Reshaping a nanobody against an acyl carrier protein

A tyrosine is the only aromatic residue in the site targeted here, a largely helical patch on an acyl carrier protein from Eubacteriales. Aliphatic side chains and a good many acidic ones surround it. The binder is a nanobody of 126 residues.

Target sequence: MERLLLESMADILETEVEKLNLETEFKTEEYDWDSLKGYAILVMLEEEFQVEMPVDDFIEAKKIQDLFNYIHTHTDR

Starting nanobody: EVQLLESGGGLVQAGDSLRLSCAASGRTSSVGHMGWFRQAPGKEREFVAAISLRGGLTYYADSVKGRFTISRDNAKNTVYLQMNSLKPEDTAIYYCAAKERGGSYGLVAPSTYNYWGQGTQVTVSS

A model of the two together, with the target as the first chain:
Amino acid sequence: MERLLLESMADILETEVEKLNLETEFKTEEYDWDSLKGYAILVMLEEEFQVEMPVDDFIEAKKIQDLFNYIHTHTDR
Amino acid sequence: EVQLLESGGGLVQAGDSLRLSCAASGRTSSVGHMGWFRQAPGKEREFVAAISLRGGLTYYADSVKGRFTISRDNAKNTVYLQMNSLKPEDTAIYYCAAKERGGSYGLVAPSTYNYWGQGTQVTVSS
Repeated sequence: MERLLLESMADILETEVEKLNLETEFKTEEYDWDSLKGYAILVMLEEEFQVEMPVDDFIEAKKIQDLFNYIHTHTDR
Repeated sequence: EVQLLESGGGLVQAGDSLRLSCAASGRTSSVGHMGWFRQAPGKEREFVAAISLRGGLTYYADSVKGRFTISRDNAKNTVYLQMNSLKPEDTAIYYCAAKERGGSYGLVAPSTYNYWGQGTQVTVSS
């Protein structure tokens, strides 16, 4: 779960997975953040992890850890 | 293998509406998000709209926001593009595209999509 999430985030953020961890703040200038990347992350969560993260929850997310926590609490039966 | 078949193109006047359909067949259970692209003569293929697997998320190019609506009916394996208030600048071949689940999520880049239709011509006269 964690490795797949980090690899998927690296693809969307256009960086190397080795530079990412759960403490990474992904909505920053370092990653040229824009709404398209946000949309891509939400689509990735649906397709890779079968979770539909509400936009309001996504707006509050700051670190990759926040995405990991959402997936973990919503992938059990 | 997934096949995409577009329909609904034609010749219309500025201000008219058209609805494009894209029927998917084959191993459609592997398909994730889908989109529409278009290509005018002498130009590169450009992004128009995308829709998530379950249809809850849509994204549009700025040039079509408020005029075009993407939707999908997964029971029919079909994606639609409702095009209102058409302009001559909308003249292009419109292509349906589908992403196989997994891999890259660059929603606006044609190279990230795995399956493409043959295209349907939309011509808008002034």

Every structure and outcome here is computed, and none has been checked by experiment. Numbering runs sequentially along each chain, with no antibody scheme. Substitutions are always in the nanobody, and target residues are marked as such. Each mutant is built on and compared with the template, the best design so far.

1. Q: What does L53P do in CDR2, where the leucine only grazes target E46? A: It is predicted to stabilize the complex and becomes the template. The proline rests against target E46 and the pose shifts: nanobody S52 gains a hydrogen bond to target E52, while nanobody H33 leaves target E47 for E46. The gain may owe as much to this repositioning as to the proline's own contact.

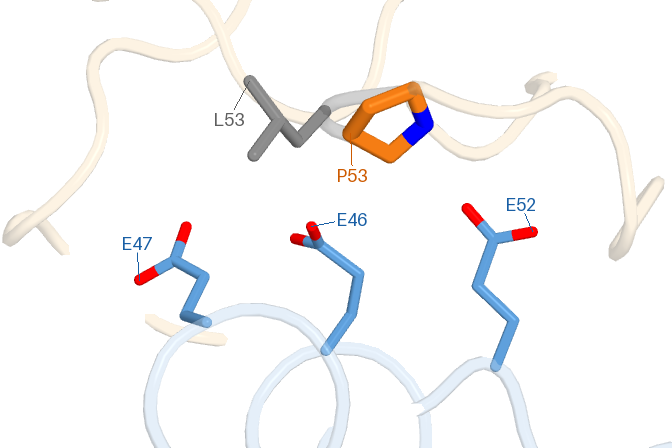
L53P beside target E46, E47 and E52, with the old side chain gray, the new one orange and target residues blue. Only one of the repeated predictions is pictured each time, with dashes for its possible hydrogen bonds; only those that persist from model to model count as bonds in the text.

2. Q: How does G55S+L57Q+R101Y+G103A fare? In CDR2, G55 brushes target E52 and L57 lies against target E52 and P54. In CDR3, R101 forms a salt bridge with target E46 and G103 skims target E47. A: Predicted binding is far weaker, and no reliable pose emerges. Losing a positive charge and a hydrophobic side chain could both matter, but the four effects cannot be separated.

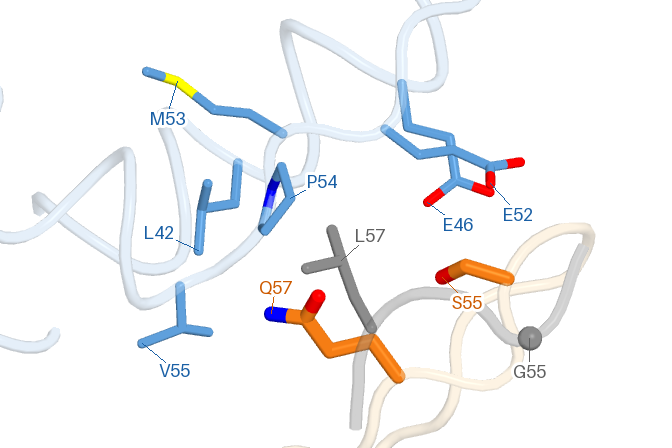
L57Q and G55S near target L42, E46, E52 and P54.

3. Q: What about V31I+R101K+G106H? V31 in CDR1 and G106 in CDR3 have no lasting target contact, while R101 pairs with target E46. A: Predicted affinity rises, and all three carry forward. The pose shifts again. H106 hydrogen-bonds to the side chain and backbone of target D11 and meets E14, K101 lies against target E47, and I31 stays uninvolved. Nanobody H33 now hydrogen-bonds to target Y39. Histidine's new hold on an acidic edge is a plausible cause, though it is not isolated here.

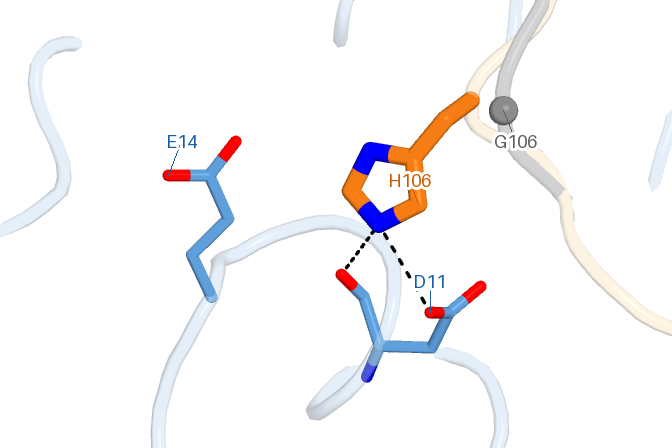
G106H with target D11 and E14, the old binder overlaid on the new pose.

4. Q: What follows from R54F+G103S+S104A+L107R? R54 forms salt bridges with target E46 and E52, G103 and S104 sit at the margin of target D11, and L107 covers target Y39, A40 and V43. A: The mutant underperforms badly in silico, without a trustworthy pose. It removes a charge from an acidic patch and puts one on a hydrophobic patch, and either mismatch could be costly.

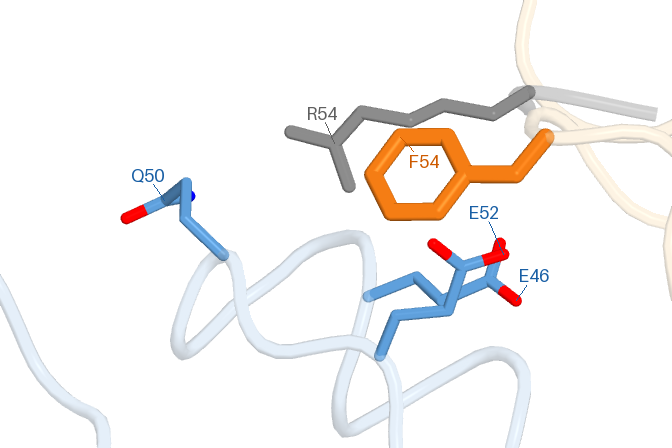
R54F near target E46, Q50 and E52.

5. Q: How does the complex respond to Y59I+G102P+G103I? Y59 in CDR2 spans target S35, L36 and Y39, the G102 backbone hydrogen-bonds to target E47, and G103 lightly touches target D11 and E48. A: Predicted affinity falls steeply, and the pose is too uncertain to interpret. Proline has no backbone NH to donate, and replacing adjacent glycines may strain CDR3. Losing the tyrosine ring could also contribute.

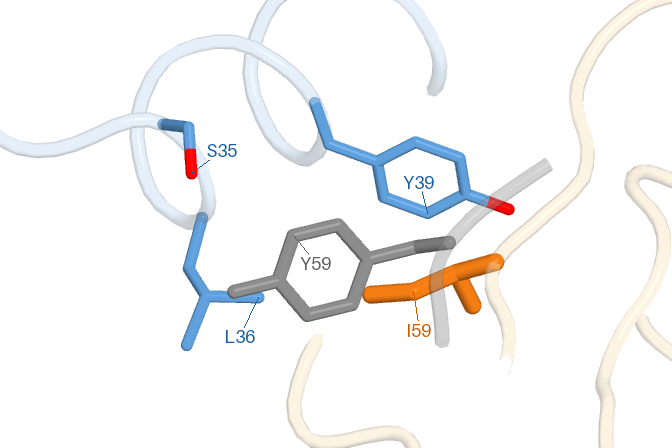
Y59I near target S35, L36 and Y39.

6. Q: What comes of P53V+R54Y+Y59W? P53 contacts target E46 and E47, R54 pairs with target E46 and E52, and Y59 lies over target S35, L36 and Y39. A: Predicted binding is weaker. W59 keeps the tyrosine's partners, but V53 hardly reaches its own, and Y54 touches both glutamates without salt bridges. Lost charge pairing is a likely contributor, along with the retreat of nanobody residues 50 to 52 from target Y39.

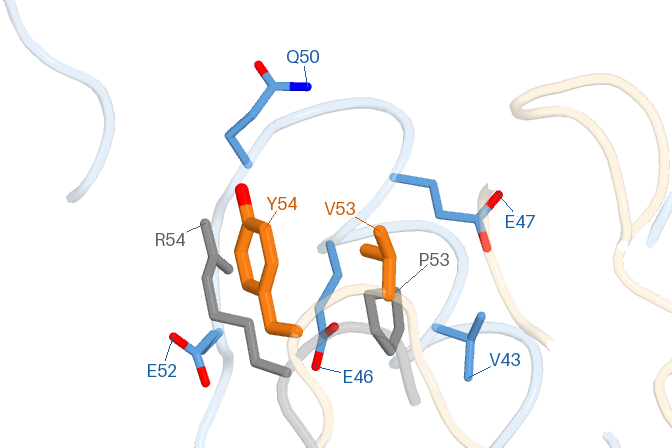
R54Y and P53V among target V43, E46, E47, Q50 and E52.

7. Q: Where does A50P+K99S+E100D lead? A50 in CDR2 sits against target Y39, K99 in CDR3 forms a salt bridge with target E47, and E100 just reaches that same glutamate. A: The set is predicted to destabilize the complex greatly. P50 still contacts target Y39, and D100 remains marginal, but the short, neutral S99 cannot replace the salt bridge. That loss may matter, as may nanobody H33 letting go of target Y39.

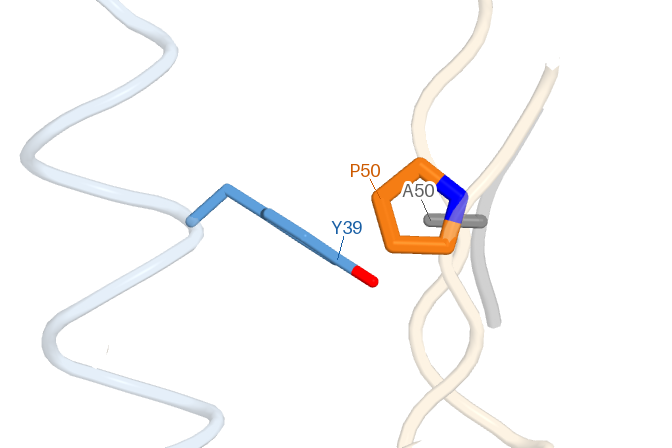
A50P beside target Y39.

8. Q: What is the effect of H33Y+Y59I+S104P+V108G? H33 in CDR1 hydrogen-bonds to target Y39 and also contacts V43 and E47. Y59 covers target S35, L36 and Y39, S104 grazes target D11, and V108 leans on target L36. A: Predicted binding is much weaker. Y33 touches target V43 and E47 but not Y39, I59 retains only target Y39, and P104 and G108 make no stable contact. Thinner coverage of the target's L36 and Y39 probably contributes.

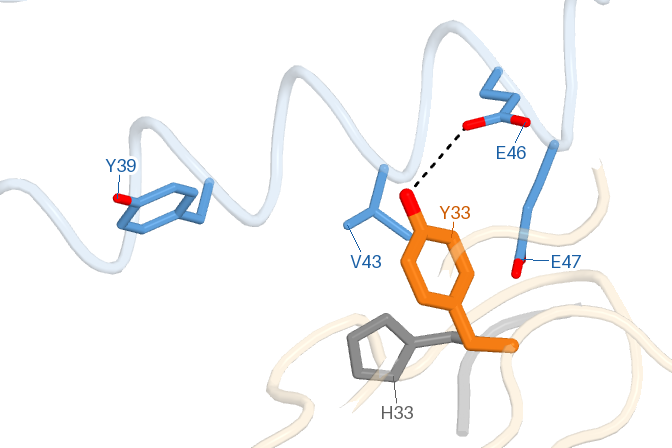
H33Y with target Y39, V43, E46 and E47.

9. Q: What happens with S52W, at a CDR2 serine with a backbone hydrogen bond to target Y39? A: Predicted affinity drops sharply. The tryptophan reaches target V43, E46 and E47, hydrogen-bonding to E46. However, positions 51 and 52 lose their bonds to target Y39, and nanobody H33 loses target V43 and E47. The bulky ring appears to crowd out its neighbours, so new contacts need not mean a better fit.

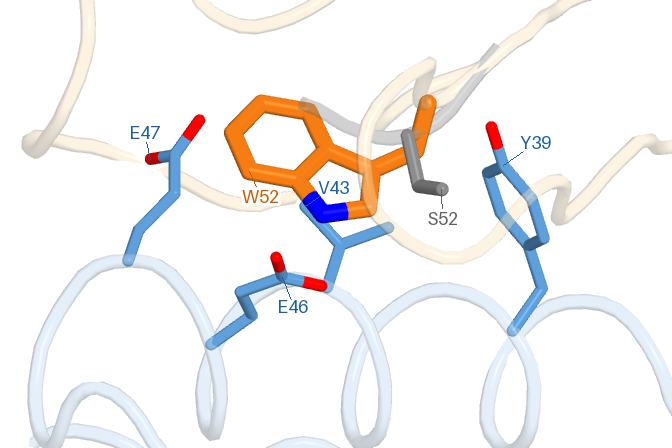
S52W among target Y39, V43, E46 and E47.

10. Q: And G32A, where the CDR1 glycine scarcely meets target E47? A: Predicted binding is essentially unchanged, and the template stays. The added methyl settles against target E47, while nanobody K101 and G102 lose their contacts with it. The gain and the losses may simply cancel.

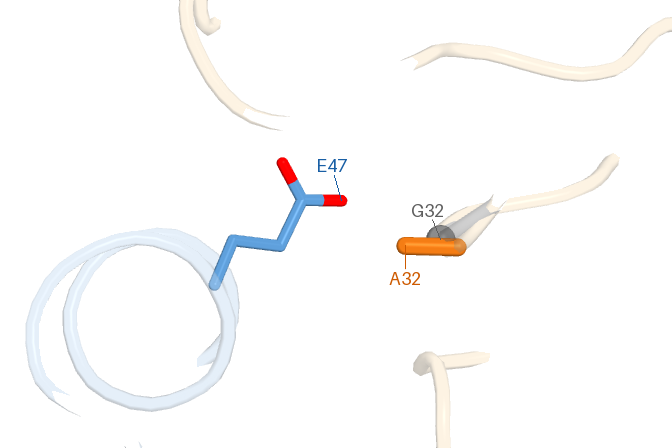
G32A next to target E47.

11. Q: How does S52P+P53S+Y105F compare? S52 has its backbone bond to target Y39, and P53 touches target E46 and E47. Y105 in CDR3 nestles among target I12, V43, M44, E47 and E48, hydrogen-bonding to both glutamates and, through a backbone bond, to D11. A: It underperforms by a wide margin in silico. F105 keeps the packing and the backbone bond, but has no hydroxyl for the glutamates. P52 and S53 make only glancing contact. Lost hydrogen bonds in both loops may share the blame.

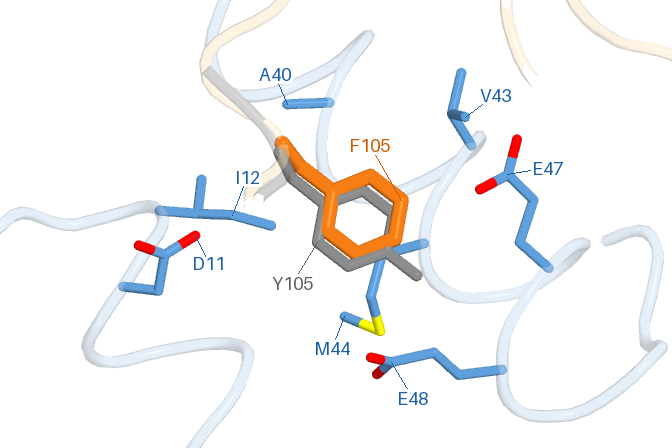
Y105F with target D11, I12, V43, M44, E47 and E48.

12. Q: What does V108T change, given that the CDR3 valine rests on target L36? A: Predicted affinity holds about level, so the template is kept. Threonine has nearly the same branched shape and makes the same contact, which suggests that this spot tolerates a hydroxyl.

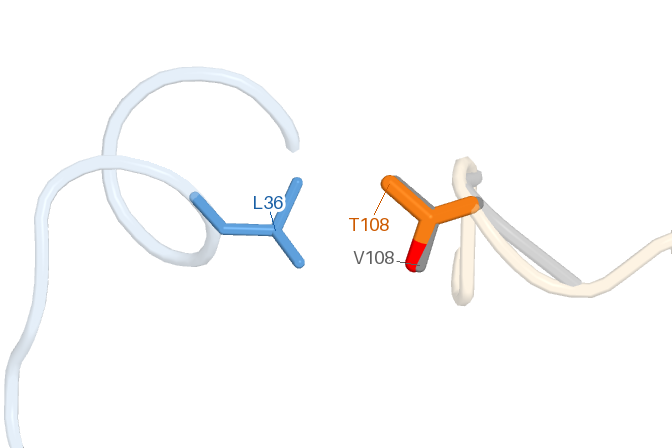
V108T against target L36.

13. Q: What results from G32M+A50P+S52A+L57W? G32 skims target E47, A50 and S52 contact target Y39, and L57 lies on target Y39 and L42. A: The combination is predicted to destabilize the complex severely. M32 meets target E47, P50 and A52 keep target Y39, and W57 spreads across target S35, G38, Y39, L42, V55 and F58. Those contacts do not explain the result, although nanobody H33 does lose target V43 and E47.

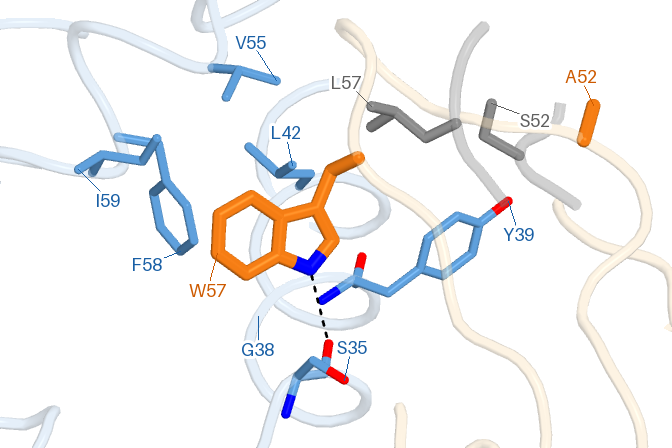
L57W and S52A near target S35, Y39, L42, V55 and F58, the old binder overlaid on the new pose.

14. Q: What does Y59V do on its own, replacing the ring that spans target S35, L36 and Y39? A: Predicted binding is far weaker. Valine reaches only target Y39, and nanobody H33 and A50 lose their hold on that residue. The large ring seems to support the surrounding interface, consistent with the poor showing of both mutants containing Y59I.

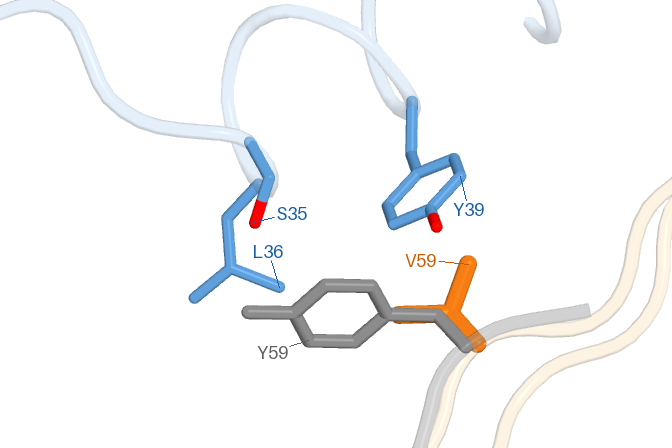
Y59V with target S35, L36 and Y39.

15. Q: What about P53L+G55S+V108T+P110L? P53 touches target E46 and E47, V108 rests on target L36, and neither G55 nor P110 in CDR3 has a persistent contact. A: This mutant outperforms the template in silico and replaces it. S55 hydrogen-bonds to target E46 and touches E52, T108 keeps target L36, and both leucines stay off the target. Nanobody S52 trades target Y39 for a hydrogen bond to E46, and R54 gains one to the backbone of target Q50. This polar network may explain the gain, but no substitution earns sole credit. G55S also appears in mutant 2, so context evidently matters.

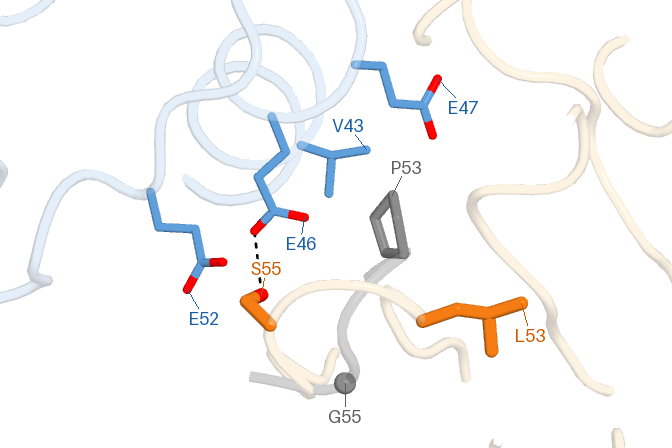
P53L and G55S near target V43, E46, E47 and E52.

16. Q: How does H106Y fare, where the histidine hydrogen-bonds to target D11 and touches E14? A: Predicted affinity falls a long way. The tyrosine turns to target I12, L36, K37 and A40, bonding to the I12 backbone, while nanobody H33 loses target Y39. Histidine's compact polar ring apparently suits the acidic edge in a way the longer tyrosine cannot match.

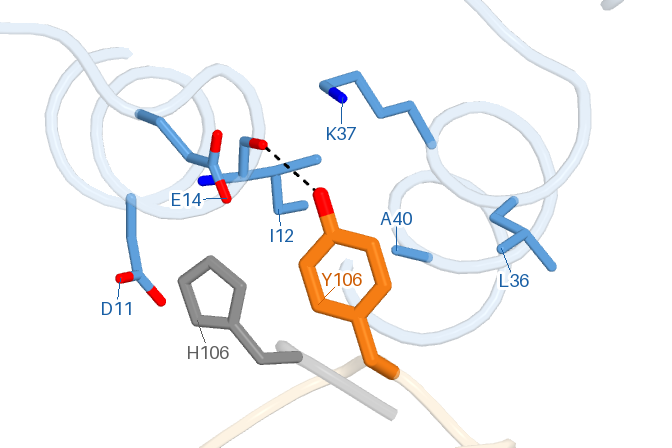
H106Y among target D11, I12, E14, L36, K37 and A40.

17. Q: What is the outcome of H33N+H106N+L107M? H33 bonds to target Y39 and packs against it and V43, H106 holds target D11 and E14, and L107 covers target Y39, A40 and V43. A: Predicted binding is weaker, and the template stands. N33 keeps the hydrogen bond without the packing, N106 loses steady contact, and M107 misses target A40. These similar side chains seem to fit less fully, though their shares of the loss are unknown.

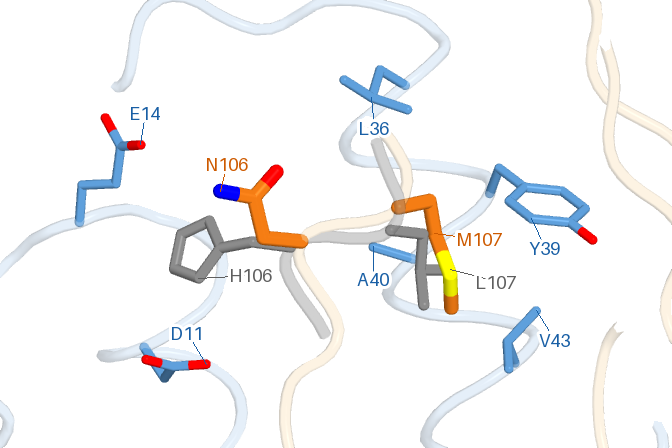
L107M and H106N with target D11, E14, Y39, A40 and V43.

The best design overall is mutant 15, which carries V31I+G55S+R101K+G106H+V108T+P110L, with position 53 back to leucine. Its interface is modelled with confidence, and its predicted binding is far stronger than that of the starting nanobody.

Final nanobody: EVQLLESGGGLVQAGDSLRLSCAASGRTSSIGHMGWFRQAPGKEREFVAAISLRSGLTYYADSVKGRFTISRDNAKNTVYLQMNSLKPEDTAIYYCAAKEKGGSYHLTALSTYNYWGQGTQVTVSS

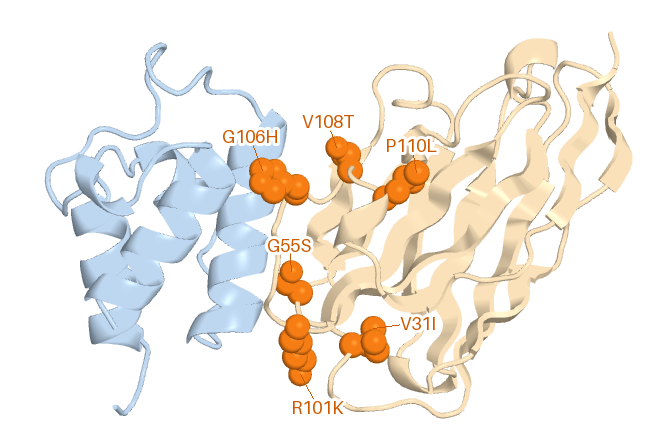
The final complex, with the target pale blue, the binder pale orange and side chains that differ from the start as orange spheres.

So what does this target want? The predictions favor close packing on its L36, Y39, A40, L42 and V43. The nanobody supplies this with a large ring at Y59, leucines at 57 and 107, valine or threonine at 108, and H33, which also hydrogen-bonds to the target tyrosine. Nanobody Y105 covers target I12 and M44 while offering a hydroxyl to E48.

Around the acidic rim, the predictions favor positive charges and hydrogen-bond donors: R54 and the small S52 and S55 facing target E46 and E52, K99 and K101 by target E47, and H106 at target D11. The clearest things to avoid, each tested alone, are tryptophan at 52, valine at 59 and tyrosine at 106. Combined substitutions also caution, less conclusively, against removing the positive charges, placing one at 107, or replacing the glycines at 102 and 103.